The target was a DUF3572 family protein from Sphingomonadales.

Target sequence: MTIPIRESSGPEAKTVALMALSWVLQDEDRAQRLLSLTGLEPDHLRHALGDPAVLASILDFLANHERDLLSASEALDLSPDIIVAARNRLAPPPDEM

Starting nanobody binder, numbered sequentially along the chain: QVQLVESGGGVVQPGRSLRLSCAASGFTGKLNIMGWYRQAPGKQRELVARILSVVDYTNYADSVKGRFTISRDNSKNTMYLQMNSLKPEDTAVYYCAAKVYRSSGGSTKHWGQGTQVTVSS

Here is the predicted structure of the unmutated complex.
């Protein structure tokens, strides 16, 4: 009981990415934009969710589209900073990523 | 309108098990994110377990990993929390929660009324 989990400190990076994906997939137009811009195939996506690079590309989609980032932030109750930090932990930026 | 009703709480000895249920009704969309939270007296409400049904993913608070299992029966619109190896520290009111996304943007969060779990000798 002694170690509470606070939403403001954010969940683990994998959890953030999967929460974001679940939100993206609820809207048909947003889902299509994710698949089109990331090059992910629908059938491949289901099997690739264990891959940090795939998870990072999902968060890249949000980080590079301010309107979607702010909308995801509001819907998920996660600050934009937490979402961006999760992306960076999944695919550190110093290597072309 | 969305209603969440918990059941399955009670008083048990340490080391025993309980299974909580959360029946969901009155929703017109998909319940993407559901979870269990708990609140002990004088403490803030904390996340226990979350299920993201669309991507088939679950996550847990560190204090309950390996002991608690969240699951969902879509045919009955019911979420469960199987609580094994219960400890006095698990004593709290347990709430189920669901998030419903709005078409206009944002979301609404819905809470049940809570069910008491007491773990004591």
């Amino acid at each position: 009981m002694t170690i509470p989990i606070r939403e403001s400190s954010g969940p683990e990076a994998k959890t953030v990415a999967l929460m974001a994906l679940s939100w993206v997939l609820q809207d048909e137009d947003r889902a299509q934009r994710l698949l089109s811009l990331t090059g992910l195939e629908p059938d491949h996506l289901r099997h690739a969710l264990g891959d940090p690079a795939v998870l990072a590309s999902i968060l890249d989609f949000l980080a590079n589209h301010e309107r979607d980032l702010l909308s995801a932030s509001e819907a998920l109750d996660l600050s934009p900073d937490i979402i961006v930090a999760a992306r960076n932990r999944l695919a550190p930026p110093p290597d072309e990523m | 309108q969305v209603q969440l009703v918990e059941s399955g709480g009670g008083v048990v000895q340490p080391g025993r098990s309980l299974r909580l249920s959360c029946a969901a009704s009155g929703f017109t969309g998909k319940l993407n994110i559901m979870g269990w939270y708990r609140q002990a007296p004088g403490k803030q409400r904390e996340l226990v377990a979350r299920i993201l049904s669309v991507v088939d993913y679950t996550n847990y608070a560190d204090s309950v990993k390996g002991r608690f299992t969240i699951s969902r029966d879509n045919s009955k619109n019911t979420m469960y929390l199987q609580m094994n190896s219960l400890k006095p520290e698990d004593t709290a009111v347990y709430y189920c929660a669901a998030k419903v996304y709005r078409s206009s943007g944002g979301s609404t969060k819905h809470w049940g009324q809570g069910t008491q779990v007491t773990v004591s000798s």

All structures and binding effects here are model predictions, so experiments might show something different.

## Trial 1: Tyr57 to Phe

The first substitution changed binder Tyr57 to Phe. This CDR2 tyrosine lay against target Lys14, Thr15 and Leu18 and hydrogen-bonded to Thr15. For this binder, the substitution was predicted to hinder binding severely. No reliable bound structure emerged. Phe keeps the ring but lacks the hydroxyl, so losing the hydrogen bond was a plausible cause.

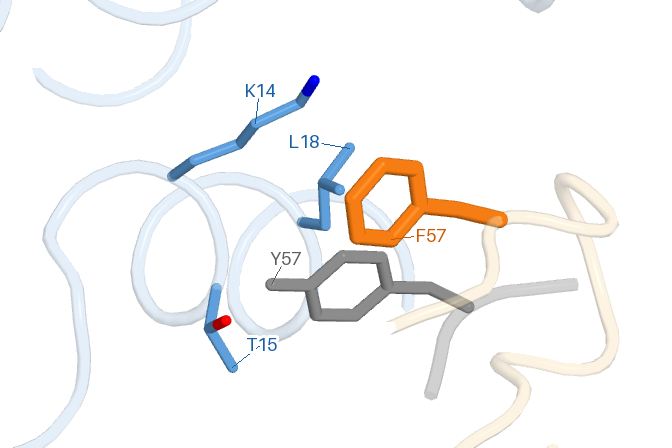
Tyr57 to Phe, with the old side chain gray, the new one orange, and target Lys14, Thr15 and Leu18 blue. These views use one predicted model apiece and draw its polar contacts as dashes; the description keeps to bonds found in a majority of the models.

## Trial 2: Ser107 to His

Binder Ser107, in CDR3, touched target Ala75 and hydrogen-bonded to its backbone. The His variant was expected to bind more weakly than the starting design. Its position on the target was uncertain, but a bulky ring may not fit where a small hydroxyl reached the backbone.

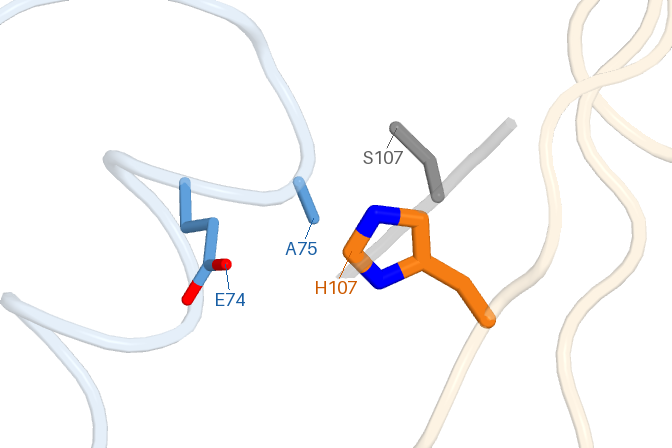
Ser107 to His, beside target Glu74 and Ala75.

## Trial 3: Val55 to Trp

Binder Val55, in CDR2, nestled against target Leu18, Leu21 and Ser22. Following Val55 to Trp, the target was predicted to be bound far worse than by the starting design. The complex could not be modelled with confidence. Trp was probably too large for this stretch of helix surface.

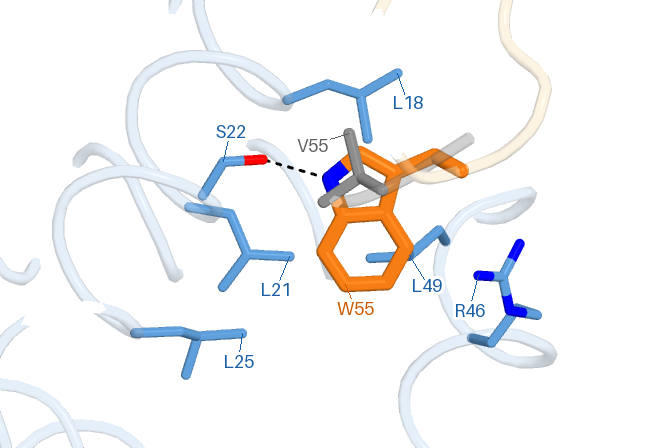
Val55 to Trp, among target Leu18, Leu21, Ser22, Leu25, Arg46 and Leu49.

## Trial 4: Leu31 to Phe

Binder Leu31, in CDR1, had no consistent contact with the target. Predicted binding after Leu31 to Phe was better than that of the starting design, and the substitution was carried forward.

Phe31 made no lasting contact either. However, binder Tyr101 gained a hydrogen bond to target Ser22, while binder Asn32 stopped packing against target Gln26. The benefit was probably indirect, perhaps through the way the larger ring settled the binder's loops.

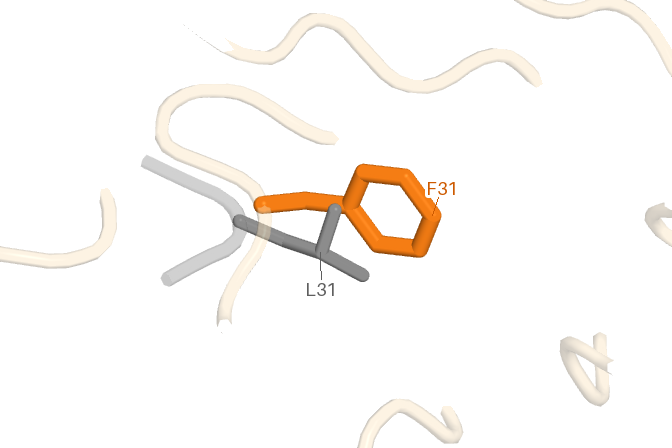
Leu31 to Phe, with no target residue near enough to show.

## Trial 5: Arg102 to Asn

Binder Arg102, in CDR3, only grazed target Glu74. Changing it to Asn was predicted to hinder binding greatly relative to the best design so far. The variant had no dependable placement on the target. Such a light contact hardly explains the loss, although Arg may have attracted the acidic Glu74 from a distance or supported the loop.

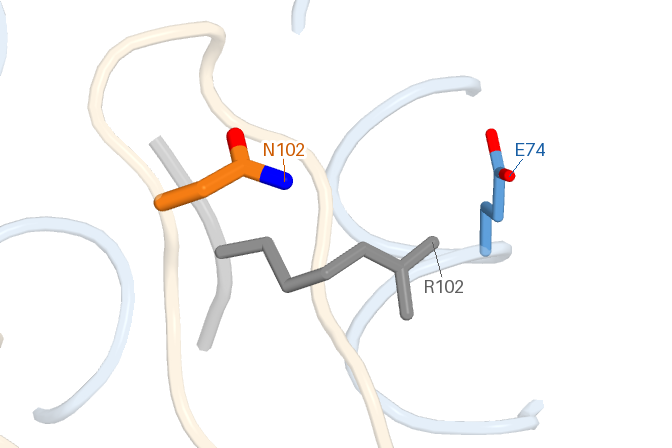
Arg102 to Asn, near target Glu74.

## Trial 6: Asn59 to Lys

Binder Asn59, in CDR2, brushed target Thr15. The Lys variant was expected to bind far more weakly than the best design so far. With no trustworthy bound structure, the cause stayed unclear, though a long, charged side chain may have been hard to accommodate.

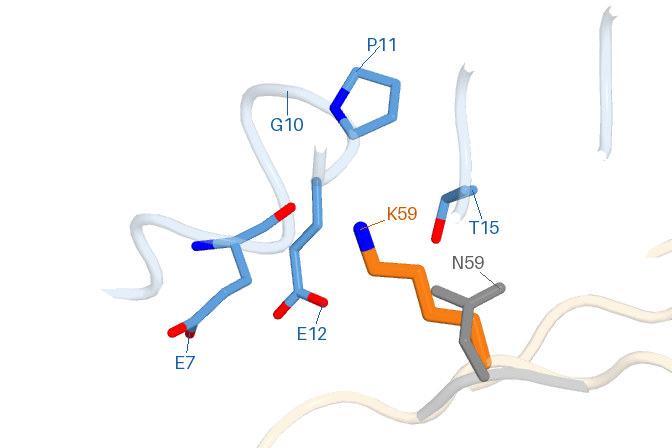
Asn59 to Lys, overlaid on the earlier design's pose, near target Glu7, Glu12 and Thr15.

## Trial 7: Lys109 to Thr

Binder Lys109, in CDR3, made no persistent contact with the target. Following Lys109 to Thr, the target was predicted to be bound far better than by the best design so far, and Thr109 was kept alongside Phe31.

Thr109 also lacked a stable contact. Binder Tyr101 now packed against target Ser22, while binder Lys99 lost a hydrogen bond to the backbone of target Leu76. These changes do not explain so large a gain. Thr suits extended backbones and may have steadied the base of CDR3.

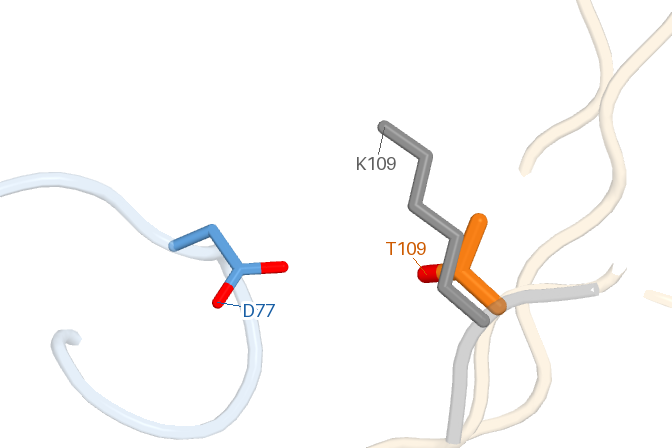
Lys109 to Thr, shown with target Asp77.

## Trial 8: Tyr57 to Thr

Binder Tyr57 still covered target Lys14, Thr15 and Leu18, with its hydrogen bond to Thr15. Computed binding after Tyr57 to Thr was far worse than that of the best design so far.

Thr57 only skimmed target Leu18 and Leu49. Binder Asn59 picked up a hydrogen bond to target Thr15, but the salt bridge between binder Lys65 and target Glu12 disappeared. A hydroxyl on so short a side chain apparently could not replace the reach and surface of Tyr.

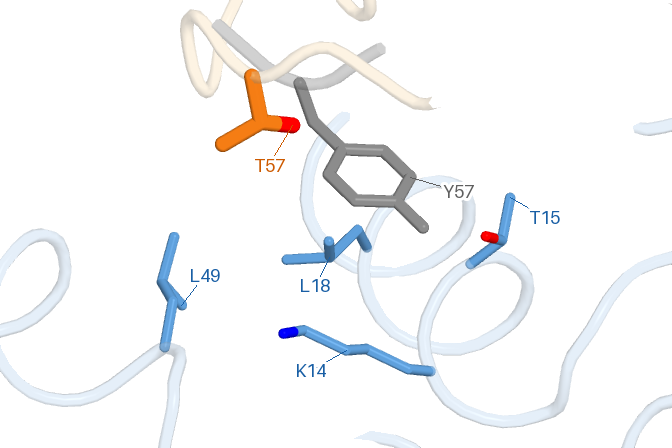
Tyr57 to Thr, with target Lys14, Thr15, Leu18 and Leu49.

## Trial 9: Tyr57 to Trp

Changing binder Tyr57 to Trp put a larger ring at the same site. For this binder, the substitution was predicted to hinder binding badly. Trp57 still lay against target Lys14, Thr15 and Leu18, but the hydrogen bond to Thr15 was gone, as was binder Lys65's salt bridge. Aromatic packing alone seemed insufficient.

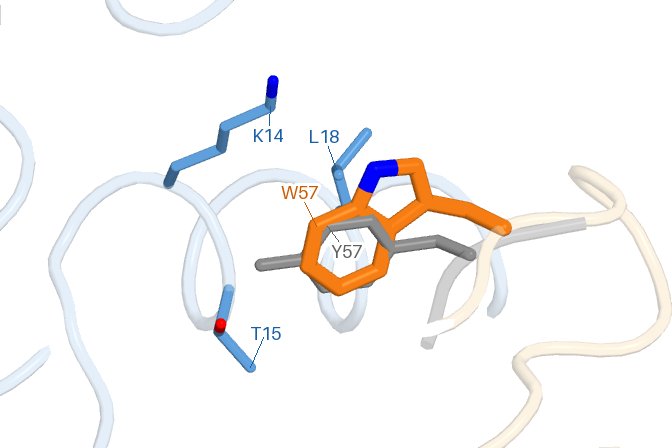
Tyr57 to Trp, beside target Lys14, Thr15 and Leu18.

## Trial 10: Asn59 to Gln

Asn59 to Gln added one carbon to the binder side chain that lightly touched target Thr15. The variant was expected to bind more weakly than the best design so far.

Gln59 packed against Thr15, but binder Tyr57 lost its hydrogen bond to that residue. Binder Lys65's salt bridge and Tyr101's packing against target Ser22 also went. The new contact may have come at the expense of more useful ones.

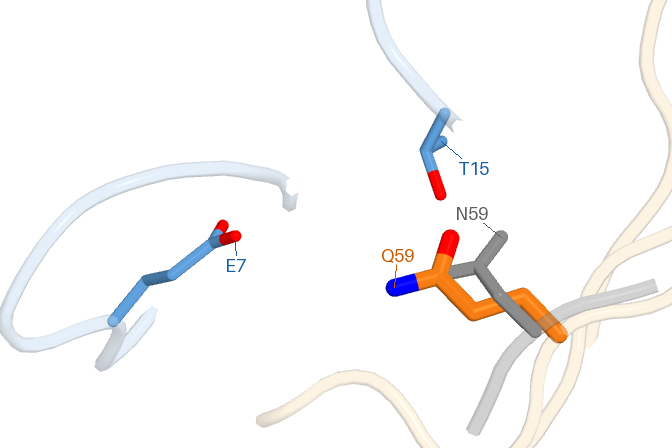
Asn59 to Gln, near target Glu7 and Thr15.

## Trial 11: Tyr57 to Gln

This trial exchanged binder Tyr57, which spanned target Lys14, Thr15 and Leu18, for a flexible, polar Gln. Following the substitution, the target was predicted to be bound far worse than by the best design so far.

Gln57 rested against target Leu18 and Leu49, leaving Lys14 and Thr15. As with Thr57, binder Asn59 took up a hydrogen bond to target Thr15 and binder Lys65 lost its salt bridge. The replacement bond apparently could not make up for the missing tyrosine.

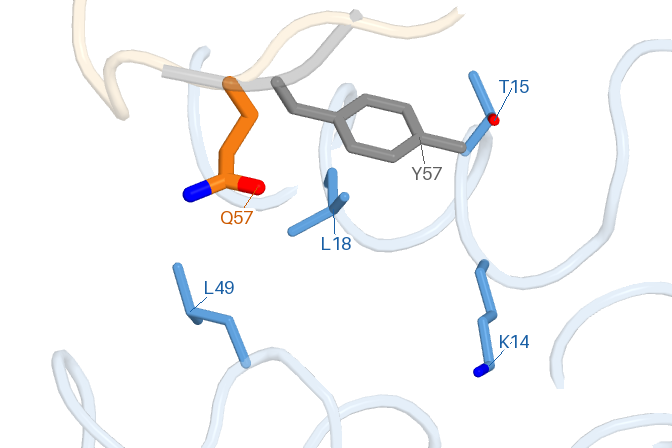
Tyr57 to Gln, with target Lys14, Thr15, Leu18 and Leu49.

## Trial 12: Tyr57 to Phe

Tyr57 to Phe came up again, now in a binder carrying Phe31 and Thr109, where the tyrosine had the same contacts as before. Modelled binding after the substitution was far worse than that of the best design so far.

Phe57 kept the packing against target Lys14, Thr15 and Leu18, and only the hydrogen bond to Thr15 was lost. This was the cleanest suggestion that the hydroxyl itself mattered.

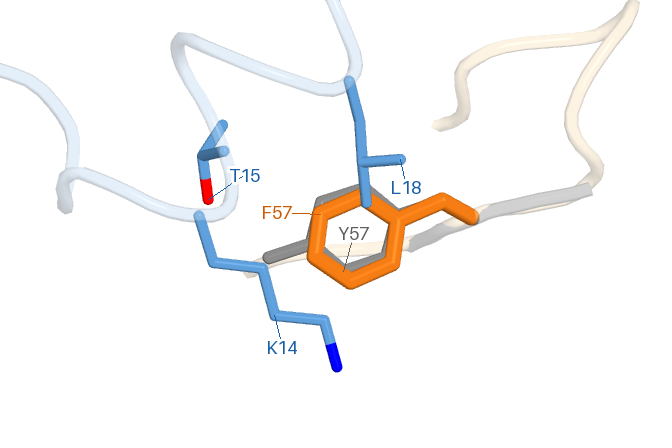
Tyr57 to Phe, beside target Lys14, Thr15 and Leu18.

## Trial 13: Leu52 to Ile

Binder Leu52, in CDR2, sat against the hydrophobic target residues Leu18 and Met19. For this binder, Leu52 to Ile was predicted to help binding, and the variant became the best design so far.

Ile52 kept both contacts. Around it, binder Ile33, Val54 and Val55 gained packing against target Met19, Ser22 and Leu18, respectively, while Val55 left target Leu21. Ile is the same size as Leu but branches nearer the backbone, which may have let its neighbours fit the helix more closely.

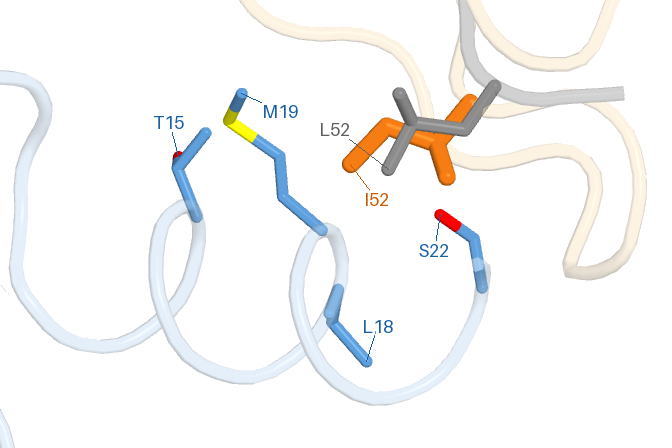
Leu52 to Ile, with target Thr15, Leu18, Met19 and Ser22.

## Trial 14: Val54 to Tyr

Binder Val54, in CDR2, touched target Ser22 and Leu25, and its backbone hydrogen-bonded to target Arg46. The Tyr variant was expected to bind far more weakly than the best design so far.

Tyr54 traded those contacts for packing against target Gln26. Despite some gains nearby, binder Tyr57 lost its packing against target Thr15, and binder Tyr101 its hydrogen bond to target Ser22. The ring probably could not fit in the valine's space and disturbed the surrounding interface.

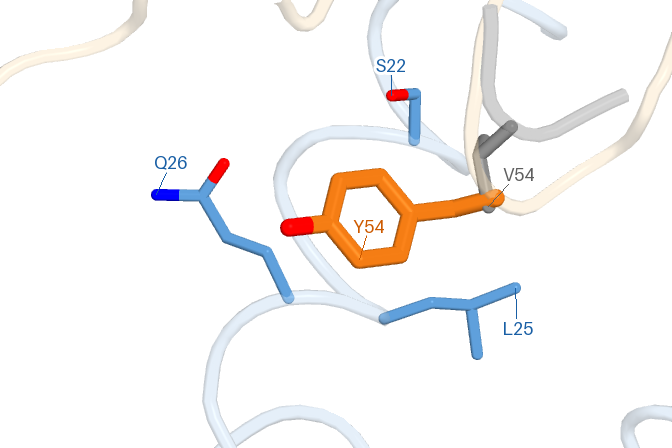
Val54 to Tyr, near target Ser22, Leu25 and Gln26.

## Trial 15: Asn59 to Tyr

Binder Asn59 still made only glancing contact with target Thr15. Following Asn59 to Tyr, the target was predicted to be bound far worse than by the best design so far.

Tyr59 found no steady partner, and the binder shifted on the target. Even separating the like charges of binder Asp62 and target Glu12 did not compensate. All three replacements for Asn59 were larger, suggesting limited room.

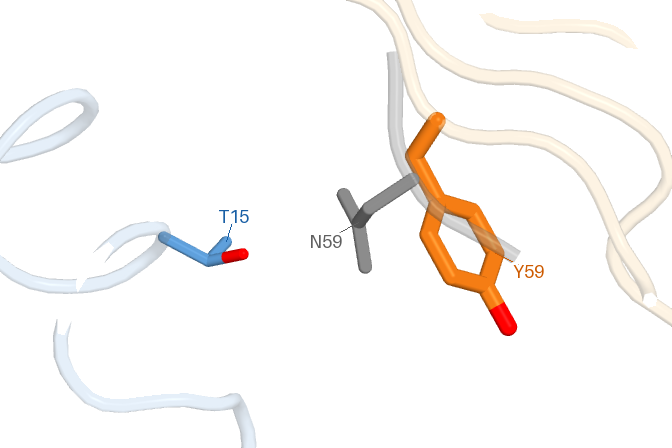
Asn59 to Tyr, shown with target Thr15.

## Trial 16: Ile52 to Phe

Binder Ile52 lay against target Leu18 and Met19. Predicted binding after Ile52 to Phe was far worse than that of the best design so far. No convincing bound arrangement was found. Although hydrophobic, the rigid ring was probably too bulky for a site that accepted Leu and Ile.

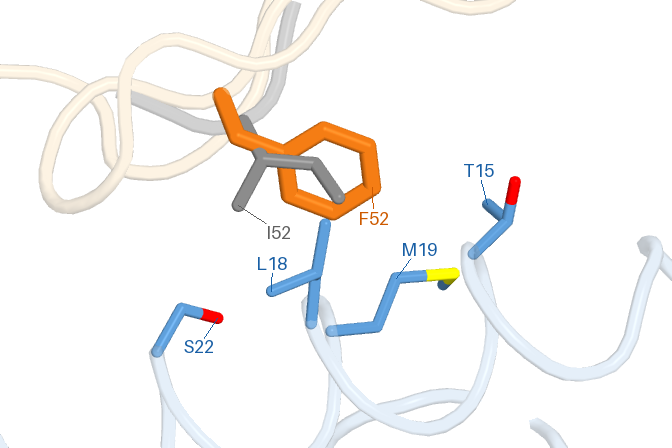
Ile52 to Phe, overlaid on the earlier design's pose, with target Thr15, Leu18, Met19 and Ser22.

## What the predictions favor

The best design overall combined Leu31 to Phe, Lys109 to Thr and Leu52 to Ile. It had a confidently modelled interface and was predicted to bind far better than the starting design.

Final sequence: QVQLVESGGGVVQPGRSLRLSCAASGFTGKFNIMGWYRQAPGKQRELVARIISVVDYTNYADSVKGRFTISRDNSKNTMYLQMNSLKPEDTAVYYCAAKVYRSSGGSTTHWGQGTQVTVSS

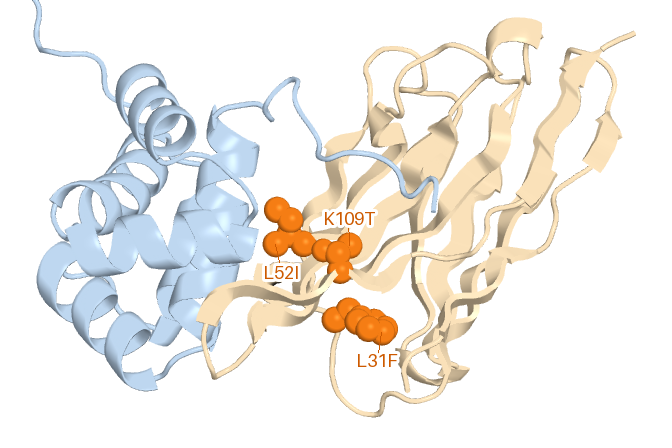
The final complex, with the target pale blue, the binder pale orange, and side chains that differ from the start as orange spheres.

In the binder's CDR2, the predictions favor compact, branched hydrophobic side chains: Ile52 against target Leu18 and Met19, Val54 against target Ser22 and Leu25, and Val55 against target Leu18 and Leu49. Binder position 57 favors Tyr over every alternative tried. Both its ring and its hydroxyl seemed to matter, although its hydrogen bond to target Thr15 was not evident in the final model.

CDR3 carried much of the remaining interface. Binder Tyr101 hydrogen-bonded to target Ser22 and lay against Trp23, Gln26, Ala75 and Leu76, while binder Lys99 formed a salt bridge with target Asp77. Neither binder residue was varied. The predictions also favor a small Ser107 beside target Ala75, and binder Phe31, Arg102 and Thr109 despite their having little or no direct contact.

They argue against large rings at binder positions 52, 54, 55 and 107, longer side chains at 59, and replacing Tyr57.